# Minibinder variants against a putative bacterial thioredoxin

The starting design is a 70-residue minibinder that lays its first helix across helices and loops of its target, a putative thioredoxin or thiol-disulfide isomerase from bacteria.

Target sequence: MQAIKSNESFKSVINSDTPVIVKFEAGWCPDCRAMDMWIDPIVEQYNGYQWYTVNRDELEDVVVENEVMGIPSLLVFKNGDKIAHLHSANAKSPEQVESFLAETFK

Starting design: GLLTEEEAEAIIMEVQNIAWYAFAQLRKALRALNGGEPDPEAERRFFAVKRAVMRELERELRRILYPLLQ

Backbone model:
């Protein structure tokens, strides 16, 4: 996954005509590390979409503007719009993430 | 019922996330009141307050939760 490092890059990335998946995380986050242990097969299953990361502590304005109230969270964007949002409370298992992506892209 | 250590740390993290987000919202609002620019003195005061609050929050949450561990 590619890390987004600036507000400008974020705005450019989310304007894609095809959906882009953005994982919000923090430098040291136990739940984010737990997700990293099982997320790779899911990323491969959805490798037809671009996957990015945002560090919550580095891009605070992006986090607030997109209402990311916990981490890890998965957000999906298309043409500058947030089209789906998986809050961290619902991102605790592979099944939850798989269901979210299936619903988003059905 | 009793808490596991994992459950206690999860509760602490959730409360810390809520508090962090509230401070991030406040910081954005403070910059907007200053014409979109950070004021250096206001930023120093903001982070001093945030640091003190976040430290005390963690300390008090542990004080509440750790006696409940299994």
């Amino acid at each position: 996954m590619q890390a987004i490092k600036s507000n400008e890059s974020f705005k450019s990335v989310i304007n894609s005509d095809t959906p882009v998946i953005v994982k919000f995380e923090a430098g040291w986050c136990p739940d984010c590390r737990a997700m990293d242990m099982w997320i790779d097969p899911i990323v491969e299953q959805y490798n037809g979409y671009q996957w990015y990361t945002v560090n919550r502590d580095e891009l605070e304005d992006v986090v607030v503007e997109n209402e990311v109230m916990g981490i890890p969270s998965l957000l999906v964007f298309k043409n500058g719009d947030k089209i789906a949002h998986l809050h961290s409370a619902n991102a605790k298992s592979p099944e939850q993430v798989e269901s979210f992506l299936a619903e988003t892209f059905k | 019922g009793l808490l596991t250590e994992e459950e206690a740390e999860a509760i602490i993290m959730e409360v810390q996330n809520i508090a962090w987000y509230a401070f991030a919202q406040l910081r954005k609002a403070l910059r907007a009141l200053n014409g979109g620019e950070p004021d250096p003195e206001a930023e120093r005061r903001f982070f001093a307050v945030k640091r003190a609050v976040m430290r005390e929050l963690e300390r008090e949450l542990r004080r509440i939760l750790y006696p409940l561990l299994q």

All structures and effects on binding described here are computed predictions, not measurements.

At one end of binder helix 1, M13 rests against target P30, E14 forms a salt bridge with target K92, and N17 hydrogen-bonds to target R56 while lying against target G70. In the middle, binder W20 covers target R56, E60 and V63. Binder Y21 meets target V64, E67, V68 and M69, with a hydrogen bond to the V64 backbone. Further along, binder R27, K28 and R31 form salt bridges with target E60, E65 and D61, respectively.

All mutations are in the binder. Each mutant is made from and compared with the parent, meaning the best design so far, and a mutation is carried forward only where stated.

## Along helix 1

The first mutant is M13->H, and the predicted call is that it does essentially nothing to binding. Histidine lies against target P30 just as methionine does, so either side chain seems able to supply this contact.

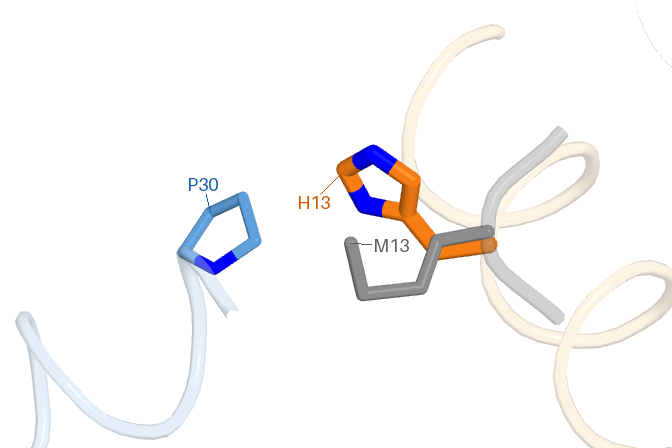
M13->H, with the old side chain in gray, the new one in orange and target P30 in blue. Each close-up shows one of several predicted models, with close polar atoms joined by dashes; the text follows the consensus of the predictions, so the two can differ.

Versus the parent, E14->I is predicted to bind worse. Isoleucine has no charge to continue the salt bridge with target K92, a plausible cost, although the mutant cannot be placed reliably on the target.

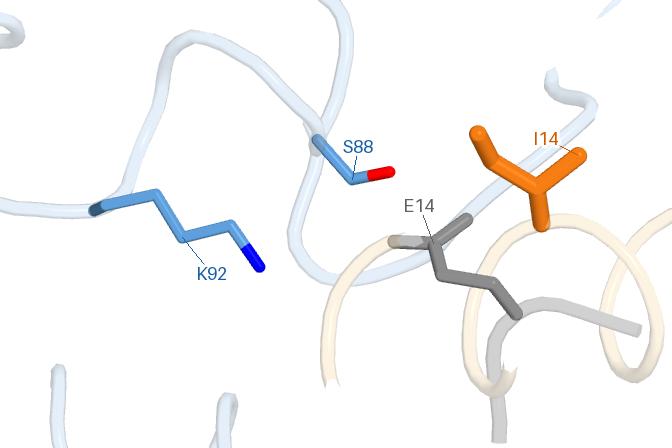
E14->I beside target S88 and K92.

If the binder acquires R27->Q, the complex is expected to be less stable. Arginine pairs with target E60, whereas glutamine is shorter and neutral. The mutant's placement is uncertain, but polarity alone appears insufficient here.

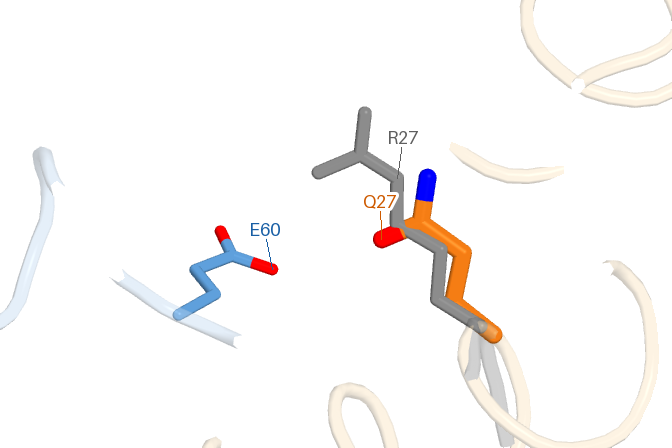
R27->Q laid onto the parent's pose, with target E60.

Here W20->Y lowers predicted binding. Tryptophan spreads its double ring over target R56, E60 and V63. Tyrosine probably covers that patch less well, though there is no dependable model of its contacts.

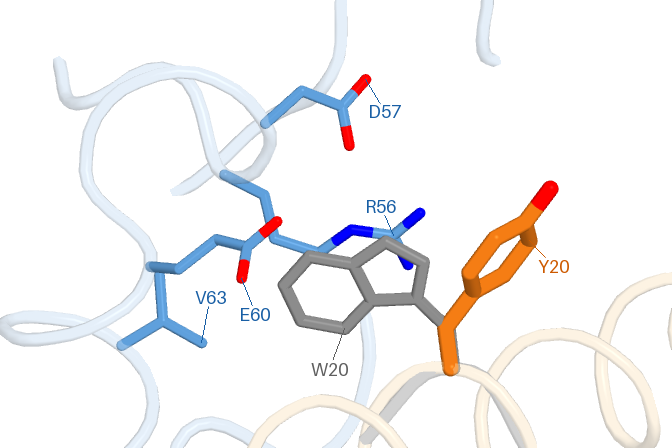
W20->Y laid onto the parent's pose, with target R56, D57, E60 and V63.

R31->Y makes predicted binding weaker. A neutral aromatic ring replaces the arginine that pairs with target D61, and the binding mode becomes unclear. Charge pairing seems to matter even at this end of the interface.

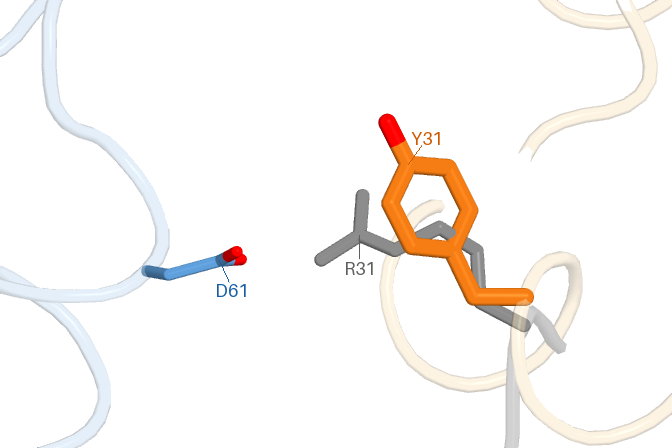
R31->Y beside target D61.

## The charged flanks of the interface

For K28->R, the predicted call is enhanced binding. Lysine forms a salt bridge with target E65. Arginine keeps it, also bridges to target D61, and lies along target V64 and E65. Its broad guanidinium group likely helps it span acids a helical turn apart. Binder M13 loses its contact with target P30, but the mutant still comes out ahead and becomes the parent.

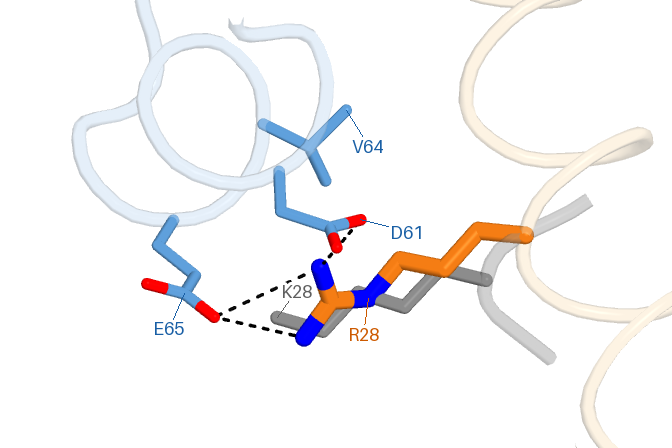
K28->R with target D61, V64 and E65.

Against this parent, E14->F is predicted to bind far worse. The glutamate sits near the like charge of target D31, but it also hydrogen-bonds to target S88, touches target A89 and pairs with target K92. Phenylalanine leaves the docking unresolved. Any relief from repulsion is apparently outweighed by lost polar contacts or added bulk.

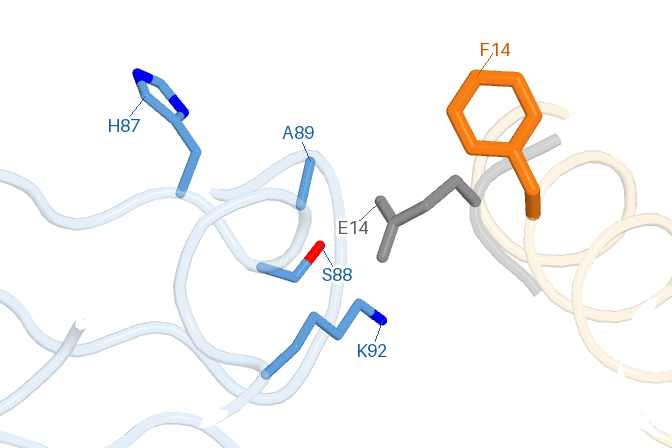
E14->F with target H87, S88, A89 and K92.

Assuming the binder acquires R28->N, the modelled complex is much less stable. No trustworthy structure emerges, but asparagine lacks the charge, and probably the reach, that lets arginine engage target D61 and E65 together.

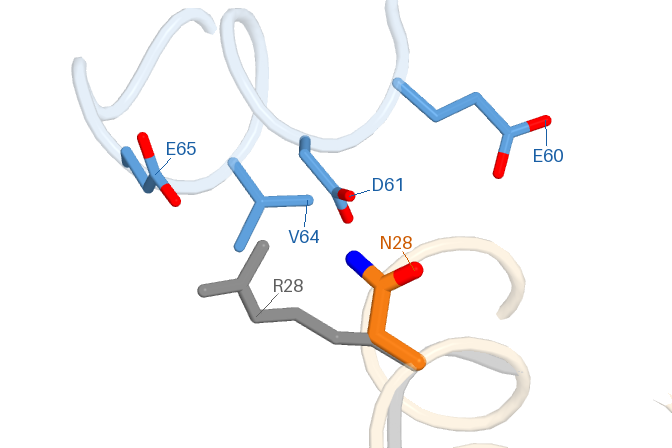
R28->N laid onto the parent's pose, with target E60, D61, V64 and E65.

## The target loops around R56 and G70

Here N17->L sharply lowers predicted binding. Asparagine hydrogen-bonds to target R56 and sits against target G70. Leucine is similar in size but cannot form that bond, which may be why the binder finds no clear position.

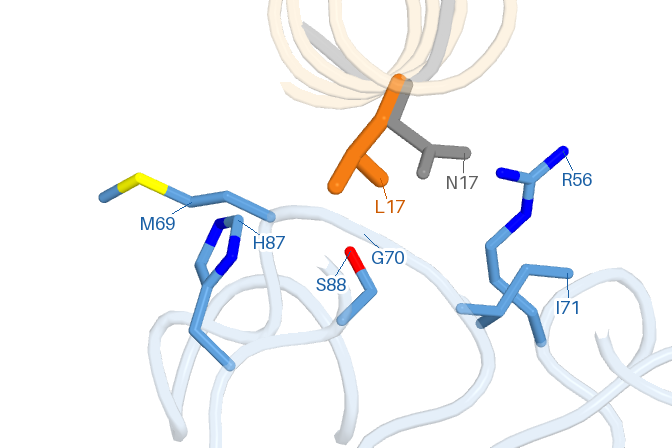
N17->L laid onto the parent's pose, near target R56, G70, I71 and S88.

N17->M makes computed binding much weaker. The resulting geometry is uncertain, but methionine's flexibility does not seem to compensate for losing the amide that bonds to target R56.

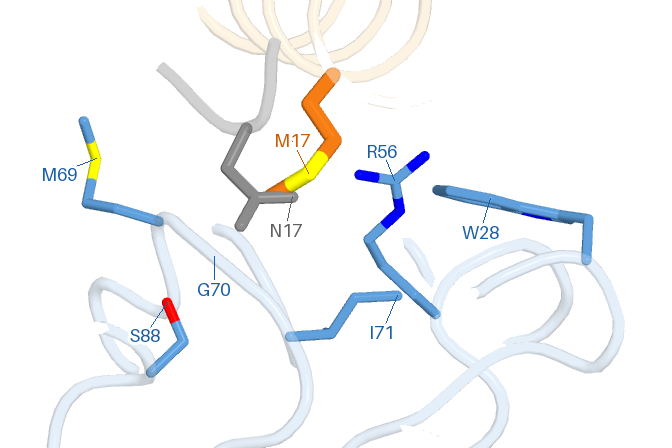
N17->M near target W28, R56, G70 and I71.

For N17->A, the predicted call is greatly reduced binding. Alanine removes the amide and should fit easily, yet it gives no reliable complex. Crowding alone is therefore unlikely to explain the sensitivity of this position.

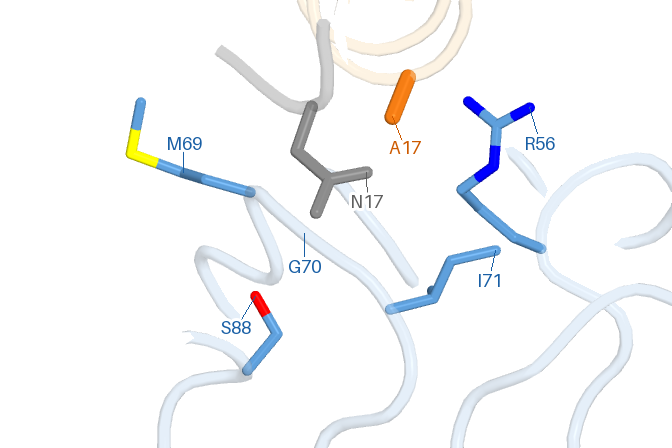
N17->A near target R56, M69 and G70.

Versus the parent, N17->D is predicted to bind worse. Aspartate has nearly the shape of asparagine, stays against target G70 and turns the hydrogen bond with target R56 into a salt bridge. Binder W20 gains a hydrogen bond to target D57, while binder E14 loses its salt bridge with target K92. That loss, or the cost of partly burying a charge, may outweigh the gains.

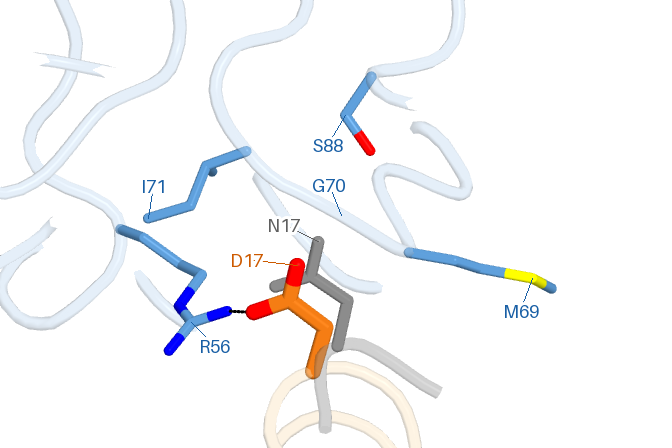
N17->D near target R56, G70 and S88.

With N17->S, the complex is expected to be far less stable. Serine can form hydrogen bonds but may be too short to reproduce asparagine's link to target R56. The model is too uncertain to show where its hydroxyl goes.

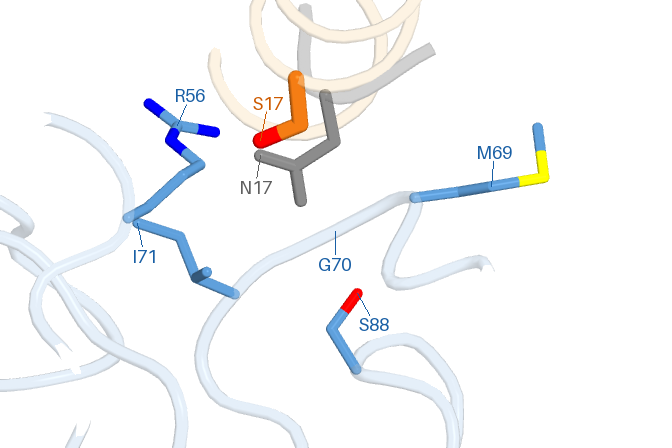
N17->S near target R56, G70 and I71.

Here N17->Y lowers modelled binding by a wide margin. No well-defined arrangement results. Tyrosine carries its polar group beyond a large ring, which is probably hard to accommodate where asparagine meets target G70.

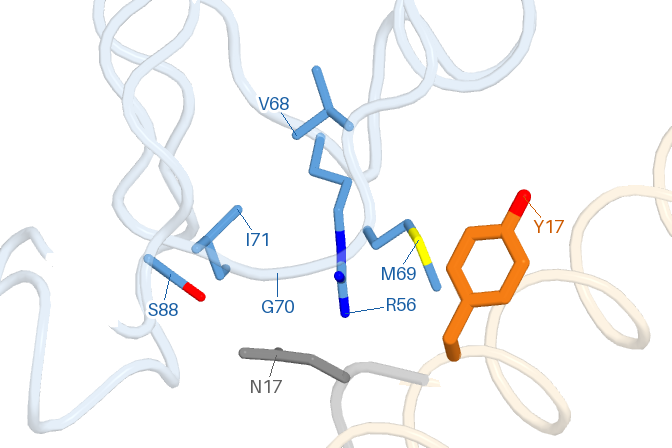
N17->Y near target R56, V68, M69 and G70.

N17->I makes predicted binding far weaker. Its contacts cannot be assigned, but isoleucine is branched, nonpolar and unable to hydrogen-bond to target R56 through its side chain. Together, these substitutions suggest that the site depends on both the shape and the neutral amide of asparagine.

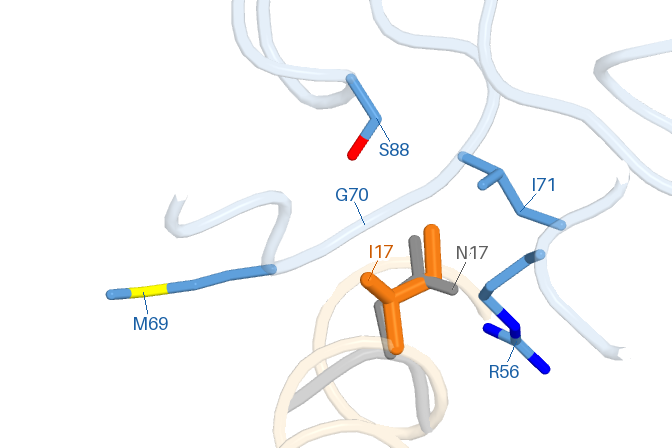
N17->I laid onto the parent's pose, near target R56, G70 and I71.

## The edge near target P30

For M13->H on the parent carrying R28, the predicted call is enhanced binding. Methionine in this parent touches target C29. Histidine instead nestles against target P30 and D31 and hydrogen-bonds to D31, while binder N17 gains a hydrogen bond to the backbone of target I71. These polar contacts plausibly account for the gain, and H13 is carried forward. The same mutation is about neutral in the starting design, so its value appears to depend on the residue at binder position 28, several turns away.

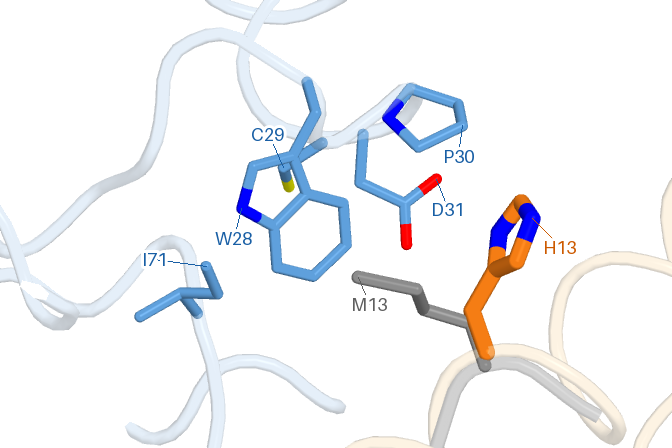
M13->H with target W28, C29, P30, D31 and I71.

## The central patch and binder helix 2

Compared with the parent, Q25->V is predicted to bind better. Glutamine only grazes target V64, whereas valine settles against it. A compact nonpolar side chain likely suits this hydrophobic spot, which binder Y21 and R28 also contact. V25 joins the parent.

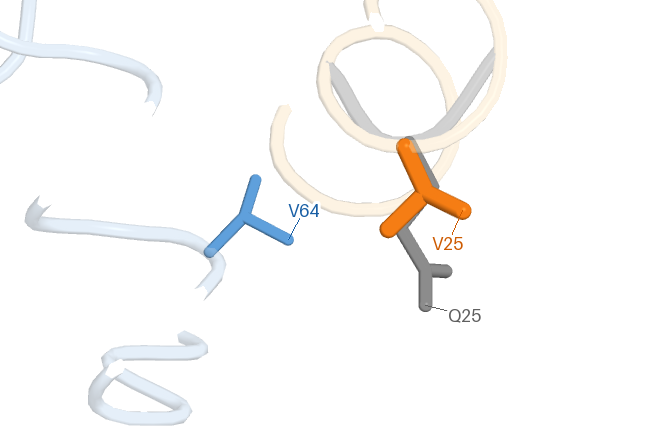
Q25->V beside target V64.

If the binder acquires Y66->R, the complex is expected to be about as stable as before. The position is on binder helix 2, where neither tyrosine nor arginine makes lasting contact with the target, consistent with the lack of effect. The parent keeps Y66.

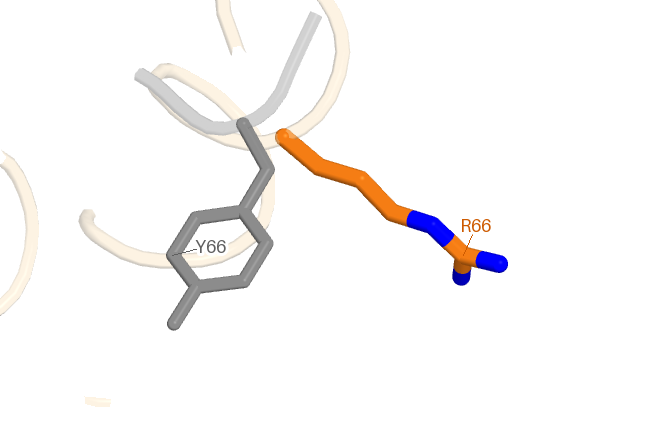
Y66->R, with no target residue close enough to be drawn.

Here W20->Y, on the parent carrying H13, V25 and R28, lowers predicted binding. Tyrosine retains tryptophan's contact with target R56 but gives up target E60 and V63. Binder A24 now touches target E60, and binder E14 loses its close packing with target K92. As in the starting design, the smaller ring seems unable to replace the broad face of tryptophan.

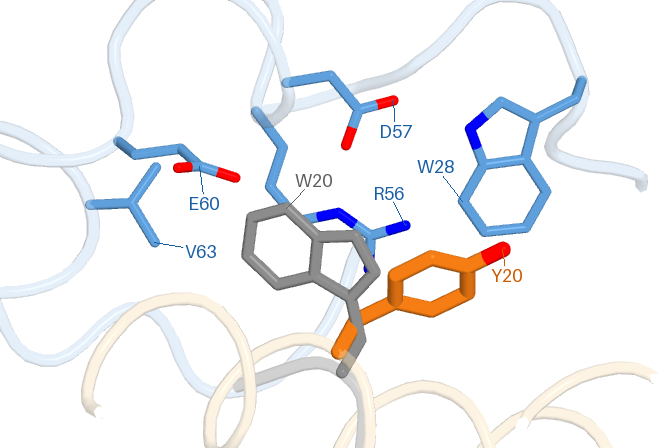
W20->Y with target W28, R56, D57, E60 and V63.

## The whole interface

The best design of the series combines M13->H, Q25->V and K28->R. Its predicted binding is far better than that of the starting design, and its interface is modelled with confidence.

Final design: GLLTEEEAEAIIHEVQNIAWYAFAVLRRALRALNGGEPDPEAERRFFAVKRAVMRELERELRRILYPLLQ

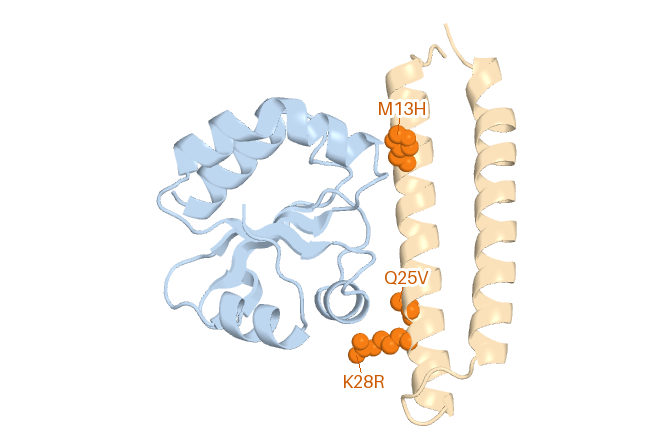
The final complex, with the target in pale blue, the binder in pale orange and the side chains that differ from the start as orange spheres.

The predictions favor a binder helix with an aromatic and nonpolar center between polar ends. In the center, they prefer tryptophan at binder position 20, spanning target R56, E60 and V63, and a small hydrophobic residue such as valine at 25, against target V64. Binder Y21 lies across target V63, V64 and the loop from E67 to M69, although no mutant tests its contribution.

Opposite the target's acidic E60, D61 and E65, the predictions favor long, positive side chains at binder positions 27, 28 and 31, with arginine ahead of lysine at 28. At the other end, they favor glutamate at binder position 14 for target S88 and K92, and asparagine at 17 for hydrogen bonds to target R56, S88 and the I71 backbone. With binder R28 present, histidine is preferred at 13, where it bonds to target D31.

The changes to avoid, by the same predictions, are neutral replacements for the binder's salt-bridging residues, a smaller ring at position 20, and substitution of N17, where even a new salt bridge does not make up for the lost amide.